# Reshaping a minibinder against a Brevibacillus LpdD-like protein

One target glutamate stands out at this site: it sits on a helix beside exposed leucines and meets two tyrosines of the starting binder. The target is an LpdD-like chaperone-like domain-containing protein from Brevibacillus, and the minibinder has 63 residues. All structures here are models, and every binding outcome is a prediction drawn from them, with nothing measured.

Target: MKKRPFNIEVRRQMMGDDIVYLIGGGVVHIGAVATAYWQDEQVKVELITLPGHKEDQLALECASLACEHQKCTVTAIVGIHIDQASKEEIMLAVKTAREAMHEELFGETK

Starting binder: GKEEIERMKREYLEEQFDEPTEEQFQYGRIYIRYFLQQTGRETPTLEELRATMDKMMAAMYGQ

Backbone model:
Amino acid sequence: MKKRPFNIEVRRQMMGDDIVYLIGGGVVHIGAVATAYWQDEQVKVELITLPGHKEDQLALECASLACEHQKCTVTAIVGIHIDQASKEEIMLAVKTAREAMHEELFGETK
Amino acid sequence: GKEEIERMKREYLEEQFDEPTEEQFQYGRIYIRYFLQQTGRETPTLEELRATMDKMMAAMYGQ
């Protein structure tokens, strides 16, 4: 198991040929959900936003990237909370989550 | 046309982010596509595209 700042983790769950990604860190919860799917040869995304604006951006990004790469329906569920996070901690958490998802989709990034 | 639309997206993102990485372009294109989807337009005019990208920046980056 790969160790990351804030215990950020990407878990993949297959649902038939489709995929659910669970992206958590810090105090894990459900902050945002995005589902990306192919329609008319383009990716469409539906986003459900709960309190926590960075999580909705991550959910949108992760579902879209995975859907485009894997050519299937993808739901990304993101819940990352860091108590009293500094600006630097928030930036590191977002960077870490993006890297973790990229590694999940494309392998290690370097 | 389609080529001009994509060029405008790239130029816009270059204006917002000094020397953006290809990863930043990829995320930018994802966000632009999402906001265009919200307008319901399959093929925006250049004016509509710029307006959409301005709304995107305001909503996501505080601009």
């Amino acid at each position: 198991m790969k160790k990351r700042p804030f215990n950020i983790e990407v878990r993949r769950q297959m649902m038939g040929d489709d995929i659910v990604y669970l992206i958590g860190g810090g105090v894990v919860h459900i902050g945002a959900v995005a589902t990306a799917y192919w329609q008319d040869e383009q990716v469409k995304v539906e986003l459900i936003t709960l309190p926590g604006h960075k999580e909705d951006q991550l959910a949108l990004e992760c579902a879209s990237l995975a859907c485009e790469h894997q050519k299937c329906t993808v739901t990304a569920i993101v819940g990352i909370h860091i108590d009293q996070a500094s600006k630097e901690e928030i930036m590191l958490a977002v960077k870490t989550a993006r890297e973790a998802m990229h590694e999940e989709l494309f392998g290690e990034t370097k | 046309g389609k080529e001009e639309i994509e060029r405008m997206k790239r130029e816009y993102l270059e204006e917002q982010f000094d020397e953006p990485t290809e990863e930043q372009f990829q995320y930018g294109r994802i966000y632009i596509r999402y906001f265009l989807q919200q307008t319901g337009r399959e093929t925006p005019t250049l004016e509509e595209l710029r307006a959409t990208m301005d709304k995107m920046m305001a909503a996501m980056y505080g601009q």

That glutamate is target Glu61, and the tyrosines are Tyr27 and Tyr31 on binder helix 2, which supplies most of the interface. Each round makes replacements in the incumbent, the best binder so far.

## Round 1: Pro44 to Ile

Binder Pro44 lies in a loop, with no consistent target contact. The replacement brings a large predicted gain and is carried forward.

Ile44 also stays off the target, but binder Tyr34 now meets target Val45, and binder Ala59 touches target Gln57 and makes a backbone hydrogen bond to Arg98. Binder Tyr31 leaves target Leu60. Removing proline's backbone constraint may let the helices settle differently.

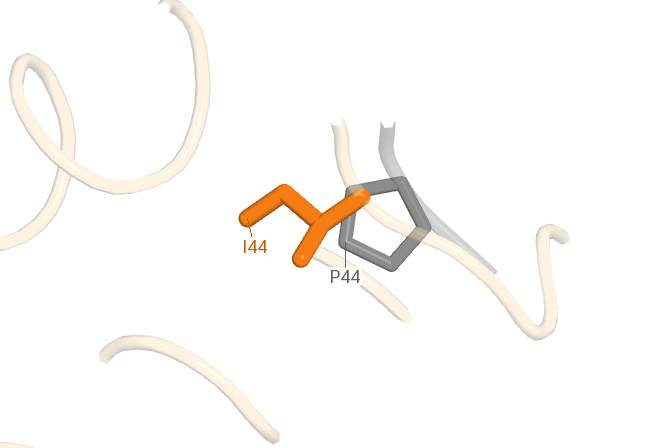
Pro44 to Ile, with the old binder laid onto the new pose; old side chains are gray, new ones orange and target residues blue, though none is close enough to draw here. Dashes in these pictures mark polar contacts in a single prediction; only those that persist from model to model count as bonds in the text.

## Round 2: Met60 to Phe

Met60, on binder helix 3, rests against target Arg98. With Phe, computed binding goes down, so Met stays. The ring still touches Arg98, but binder Tyr27 no longer does. A rigid ring may share this space less easily than flexible methionine.

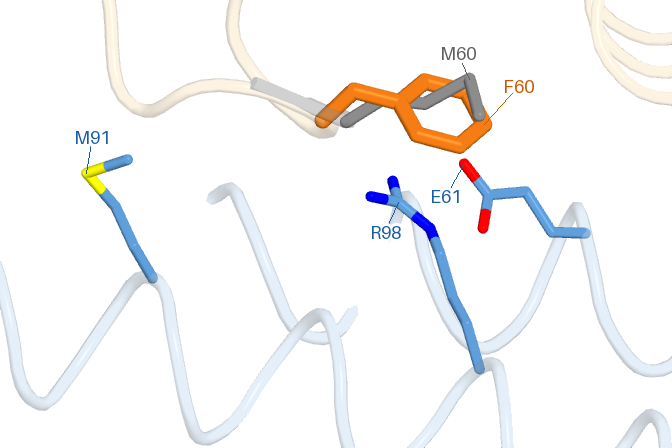
Met60 to Phe, with target Glu61, Met91 and Arg98.

## Round 3: Tyr27 to Glu

Binder Tyr27 lies against target Glu61, Leu65 and Arg98. The result is a large predicted loss.

Glu27 forms a salt bridge with Arg98 but puts negative charge beside Glu61, and binder Ala59 loses its hydrogen bond. Repulsion and lost ring packing probably outweigh the new ion pair.

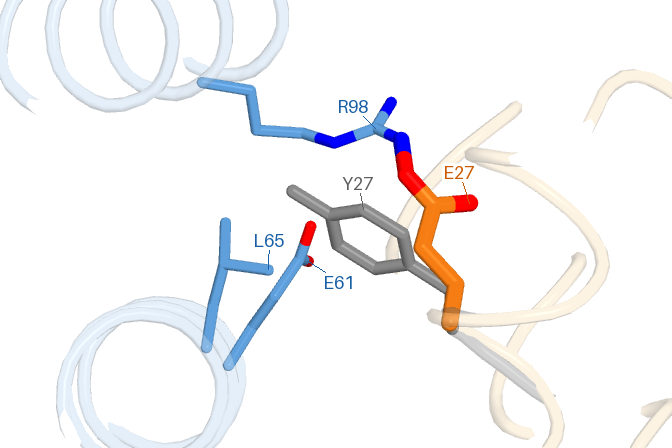
Tyr27 to Glu, with target Glu61, Leu65 and Arg98.

## Round 4: Arg33 to Phe

On helix 2, Arg33 touches target Val43 and forms a salt bridge with target Glu68. Phe is predicted to weaken binding greatly. It only grazes target Gln42, and binder Gln37 comes away from target Lys44. The ring apparently finds no hydrophobic surface to compensate for the missing charge.

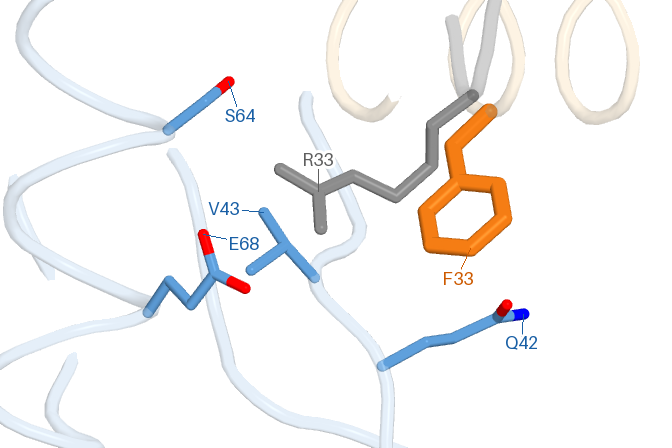
Arg33 to Phe, with target Gln42, Val43, Ser64 and Glu68.

## Round 5: Ala59 to Asp

Ala59, on helix 3, contacts target Gln57 and bonds through its backbone to target Arg98. Asp is predicted to be deleterious.

It keeps the backbone bond and pairs with target Lys54, but sits near Glu61. Binder Glu23 and Tyr27 gain hydrogen bonds to target His102, while binder Ile30 and Tyr34 lose target Leu60 and Leu47, respectively. Charge repulsion and poorer hydrophobic packing are plausible costs.

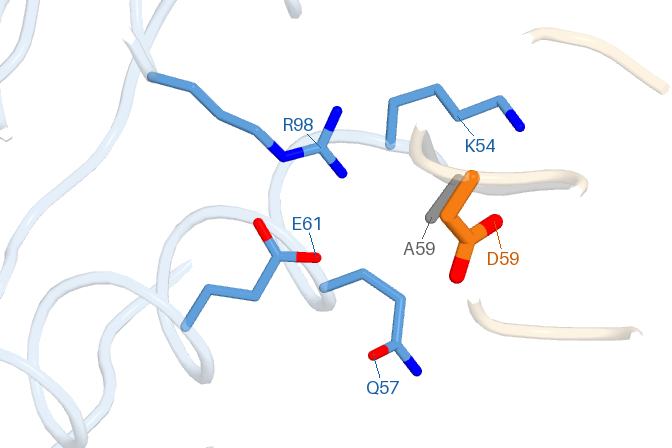
Ala59 to Asp, with target Lys54, Gln57, Glu61 and Arg98.

## Round 6: Gln37 to Met

Gln37, on helix 2, leans on target Lys44 and hydrogen-bonds to the backbone of Val45 in the same strand. Computed binding goes down sharply, and the binder cannot be placed reliably. Methionine is similar in size but lacks the amide, suggesting that the hydrogen bond matters.

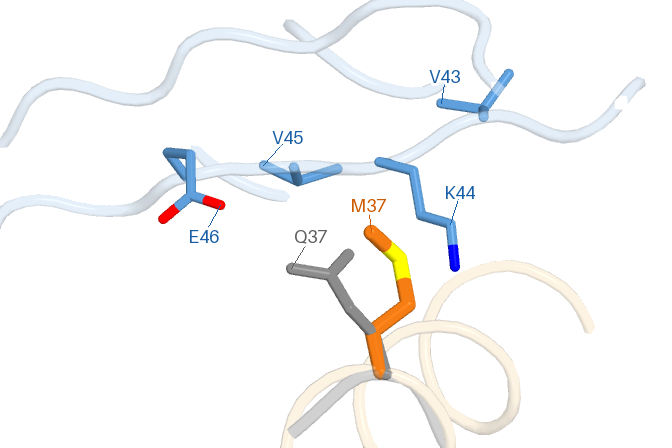
Gln37 to Met, laid onto the incumbent's pose, with target Val43, Lys44, Val45 and Glu46.

## Round 7: Thr39 to Val

Thr39, also on helix 2, has no lasting contact with the target. Val gives a large predicted loss, and the incumbent stands. The binding arrangement becomes uncertain, and the contacts do not explain why exchanging a hydroxyl for a methyl costs so much here.

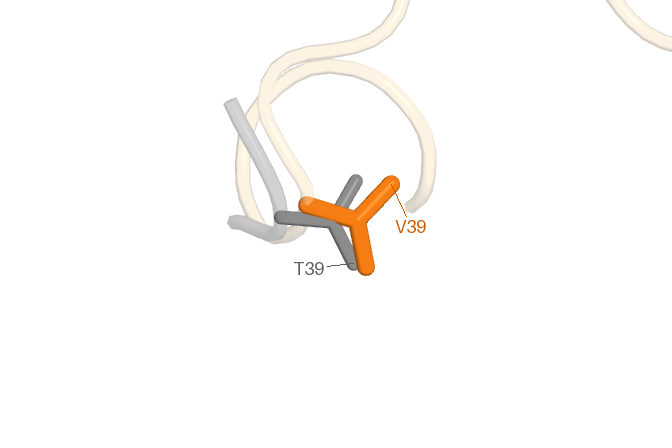
Thr39 to Val, with no target residue near enough to draw.

## Round 8: Gln37 to Gly and Gly62 to Trp

Gln37 holds the target strand at Lys44 and Val45, while Gly62, in the binder's tail, brushes target Met91. Together the replacements are predicted to be strongly deleterious, and no dependable complex emerges. Losing the amide is a plausible cause, but its effect cannot be separated from that of the tryptophan.

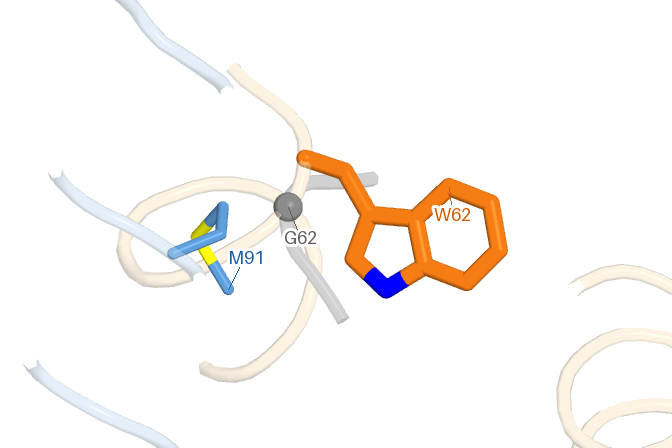
Gly62 to Trp, laid onto the incumbent's pose, with target Met91.

## Round 9: Gln37 to Trp

This replacement exchanges the amide that meets target Lys44 and Val45 for an indole. It is predicted to weaken binding substantially, again leaving the placement unresolved. As with Met and Gly, the side chain probably cannot reproduce glutamine's bond to the strand.

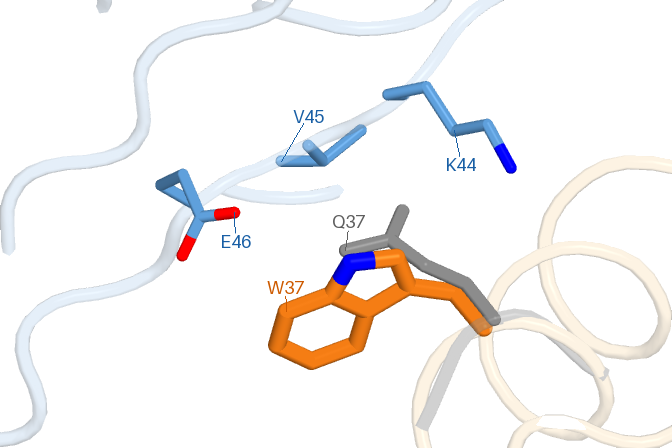
Gln37 to Trp, laid onto the incumbent's pose, with target Lys44, Val45 and Glu46.

## Round 10: Arg33 to Gln

Binder Arg33 spans target Val43 and Glu68. Computed binding goes down with Gln.

The shorter, neutral side chain hardly reaches Val43 and makes no salt bridge. Binder Tyr27 gains a hydrogen bond to target His102, but binder Ile30 loses target Leu60. Polarity seems better tolerated here than a phenyl ring, without matching arginine's reach and charge.

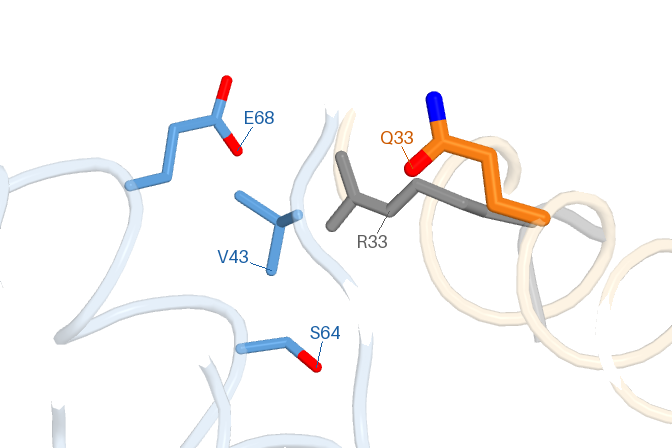
Arg33 to Gln, with target Val43, Ser64 and Glu68.

## Round 11: Arg29 to Val

Arg29, a helical turn from binder Arg33, also pairs with target Glu68. The predicted loss is large, and the model yields no trustworthy placement. Valine removes the charge and is a poorer helix former, and either could contribute.

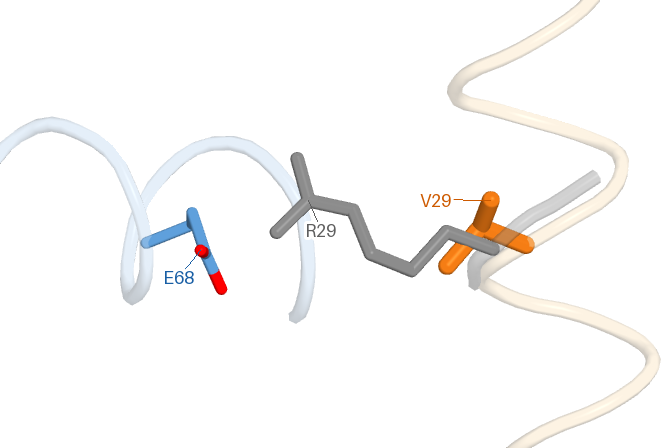
Arg29 to Val, with target Glu68.

## Round 12: Glu23 to Arg

Glu23, early in helix 2, has no regular target partner. Computed binding goes up, and the Arg23 variant becomes the incumbent.

Binder Arg23 and Tyr27 both now lie against target His102 and hydrogen-bond to it, while binder Met60 leaves target Arg98. Arginine's length and flat, positively charged head may suit this edge of the site.

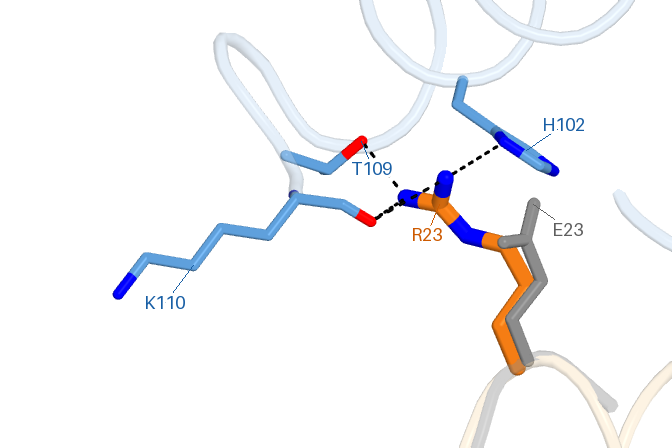
Glu23 to Arg, with target His102, Thr109 and Lys110.

## Round 13: Thr52 to Val

Thr52 sits on helix 3 without a persistent target contact. Val is predicted to be strongly deleterious. It does not engage the target either, yet binder Tyr27 loses its hold on target His102. A shift within the binder is possible, though the cause is unclear.

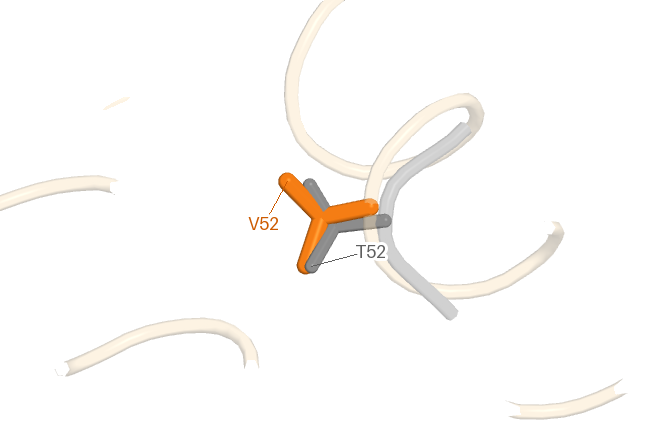
Thr52 to Val, with no target residue near enough to draw.

## Round 14: Tyr31 to Asn and Tyr34 to Met

On helix 2, Tyr31 touches and hydrogen-bonds to target Glu61, while Tyr34 covers target Val45, Leu47 and Leu60. The pair produces a large predicted loss, with no reliable docking arrangement. Removing both rings probably strips away central packing, though this round cannot apportion the cost.

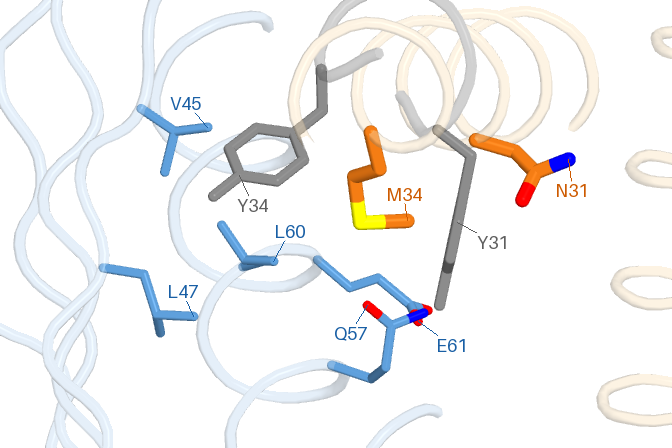
Tyr31 to Asn and Tyr34 to Met, with target Val45, Leu47, Gln57, Leu60 and Glu61.

## Round 15: Arg23 to Glu and Gly62 to Tyr

Binder Arg23 engages target His102, and binder Gly62 skims target Lys87 and Met91. Computed binding goes down steeply.

Glu23 still touches and bonds to His102, and Tyr62 settles against Met91, but binder Tyr27 loses its packing with His102. Round 12 suggests that the reversal contributes, so merely reaching the histidine may not be enough. The share due to Tyr62 is unknown.

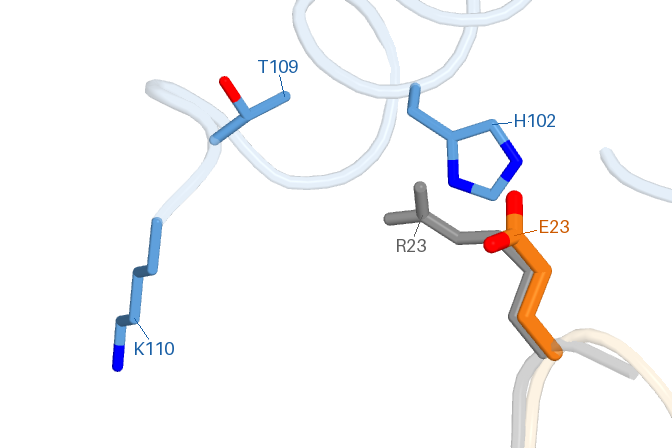
Arg23 to Glu, with target His102, Thr109 and Lys110.

## Round 16: Ile30 to Val and Arg33 to Gln

Ile30, midway along helix 2, fits against target Leu60, Ser64 and Leu65, and Arg33 meets target Val43 and Glu68. The combination is predicted to weaken binding.

Val30 no longer reaches Leu60, and Gln33 lacks the salt bridge. Among other shifts, binder Arg23 trades packing with target His102 for target Phe106 and Glu108. Gln33 alone gives a predicted loss in round 10, also with the Leu60 contact missing, so valine's own effect is uncertain.

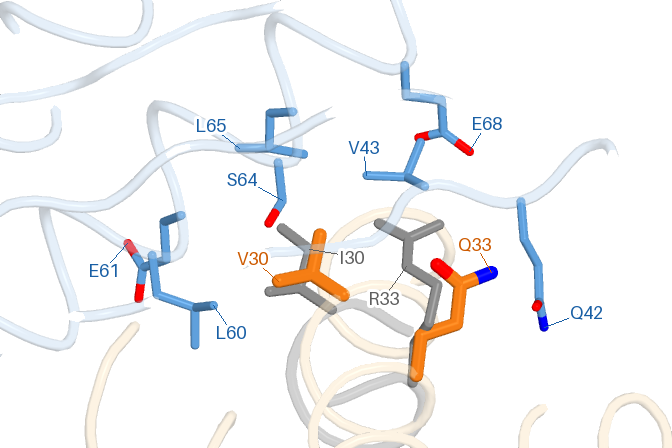
Ile30 to Val and Arg33 to Gln, with target residues including Val43, Leu60, Ser64, Leu65 and Glu68.

## Round 17: Lys9 to Met and Thr39 to Val

Neither Lys9, on helix 1, nor Thr39 touches the target consistently. The pair is predicted to be beneficial, and both replacements are kept.

The new side chains also stay clear of the target, and binder Arg29 loses its bridge to target Glu68, so contacts do not explain the gain. That bridge is therefore unlikely to be the whole story in round 11. Val39 fares badly alone in round 7, but here it accompanies both Met9 and Arg23, so context may matter.

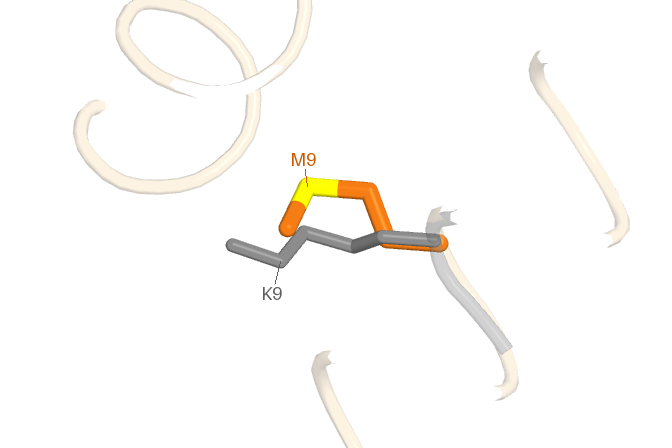
Lys9 to Met, with no target residue near enough to draw.

## Round 18: Tyr31 to Asn

Binder Tyr31 rests on target Glu61 and hydrogen-bonds to it. Asn brings a large predicted loss, so Tyr stays.

Asn31 bonds to target Gln57 instead. Binder Gly62 gains a backbone bond to target Lys87, while binder Ala59 loses its own to target Arg98. Asparagine is probably too short to serve Glu61, which may also account for part of round 14.

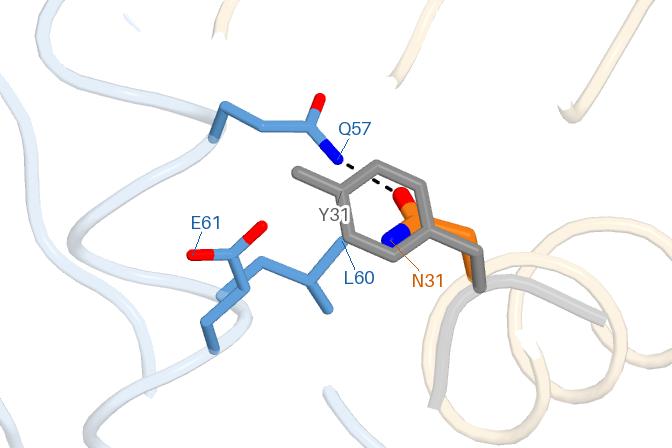
Tyr31 to Asn, with target Gln57, Leu60 and Glu61.

## The final design and what the target wants

The best design comes from round 17. It combines Lys9 to Met, Glu23 to Arg, Thr39 to Val and Pro44 to Ile, giving a large predicted gain over the start and a confidently modeled interface.

Final binder: GKEEIERMMREYLEEQFDEPTERQFQYGRIYIRYFLQQVGRETITLEELRATMDKMMAAMYGQ

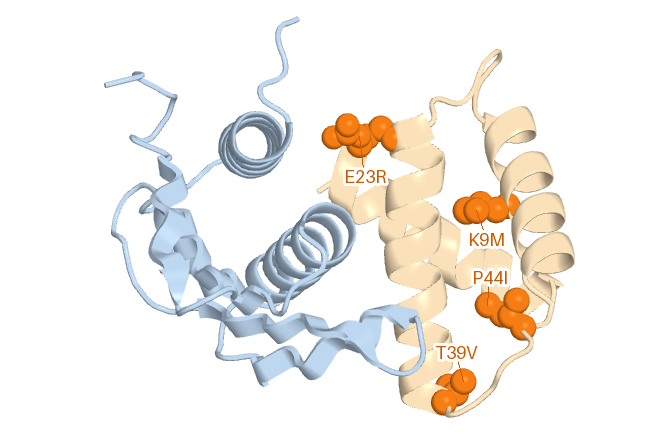
The final complex, with the target pale blue, the binder pale orange and side chains that differ from the start as orange spheres.

The predictions favor an aromatic and hydrophobic center on binder helix 2: Tyr27 against target Glu61, Arg98 and His102; Tyr31 bonded to target Glu61; Ile30 across target Leu60, Ser64 and Leu65; and Tyr34 over target Val45, Leu47 and Leu60.

Around that center they favor long polar side chains: Gln37 for the target's Val45 backbone, Arg33 for target Glu68, Arg23 beside target His102 and Phe106, and Arg rather than Val at binder position 29. Helix 3 does best with small, uncharged Ala59 and flexible Met60.

They disfavor acidic residues near target Glu61, shrinking the central tyrosines, and the aromatic replacements tried at binder positions 33, 37 and 60. Away from the interface, they favor Ile44 in the binder's loop and keeping Thr52, and they support Val39 only in the design that also carries Met9 and Arg23.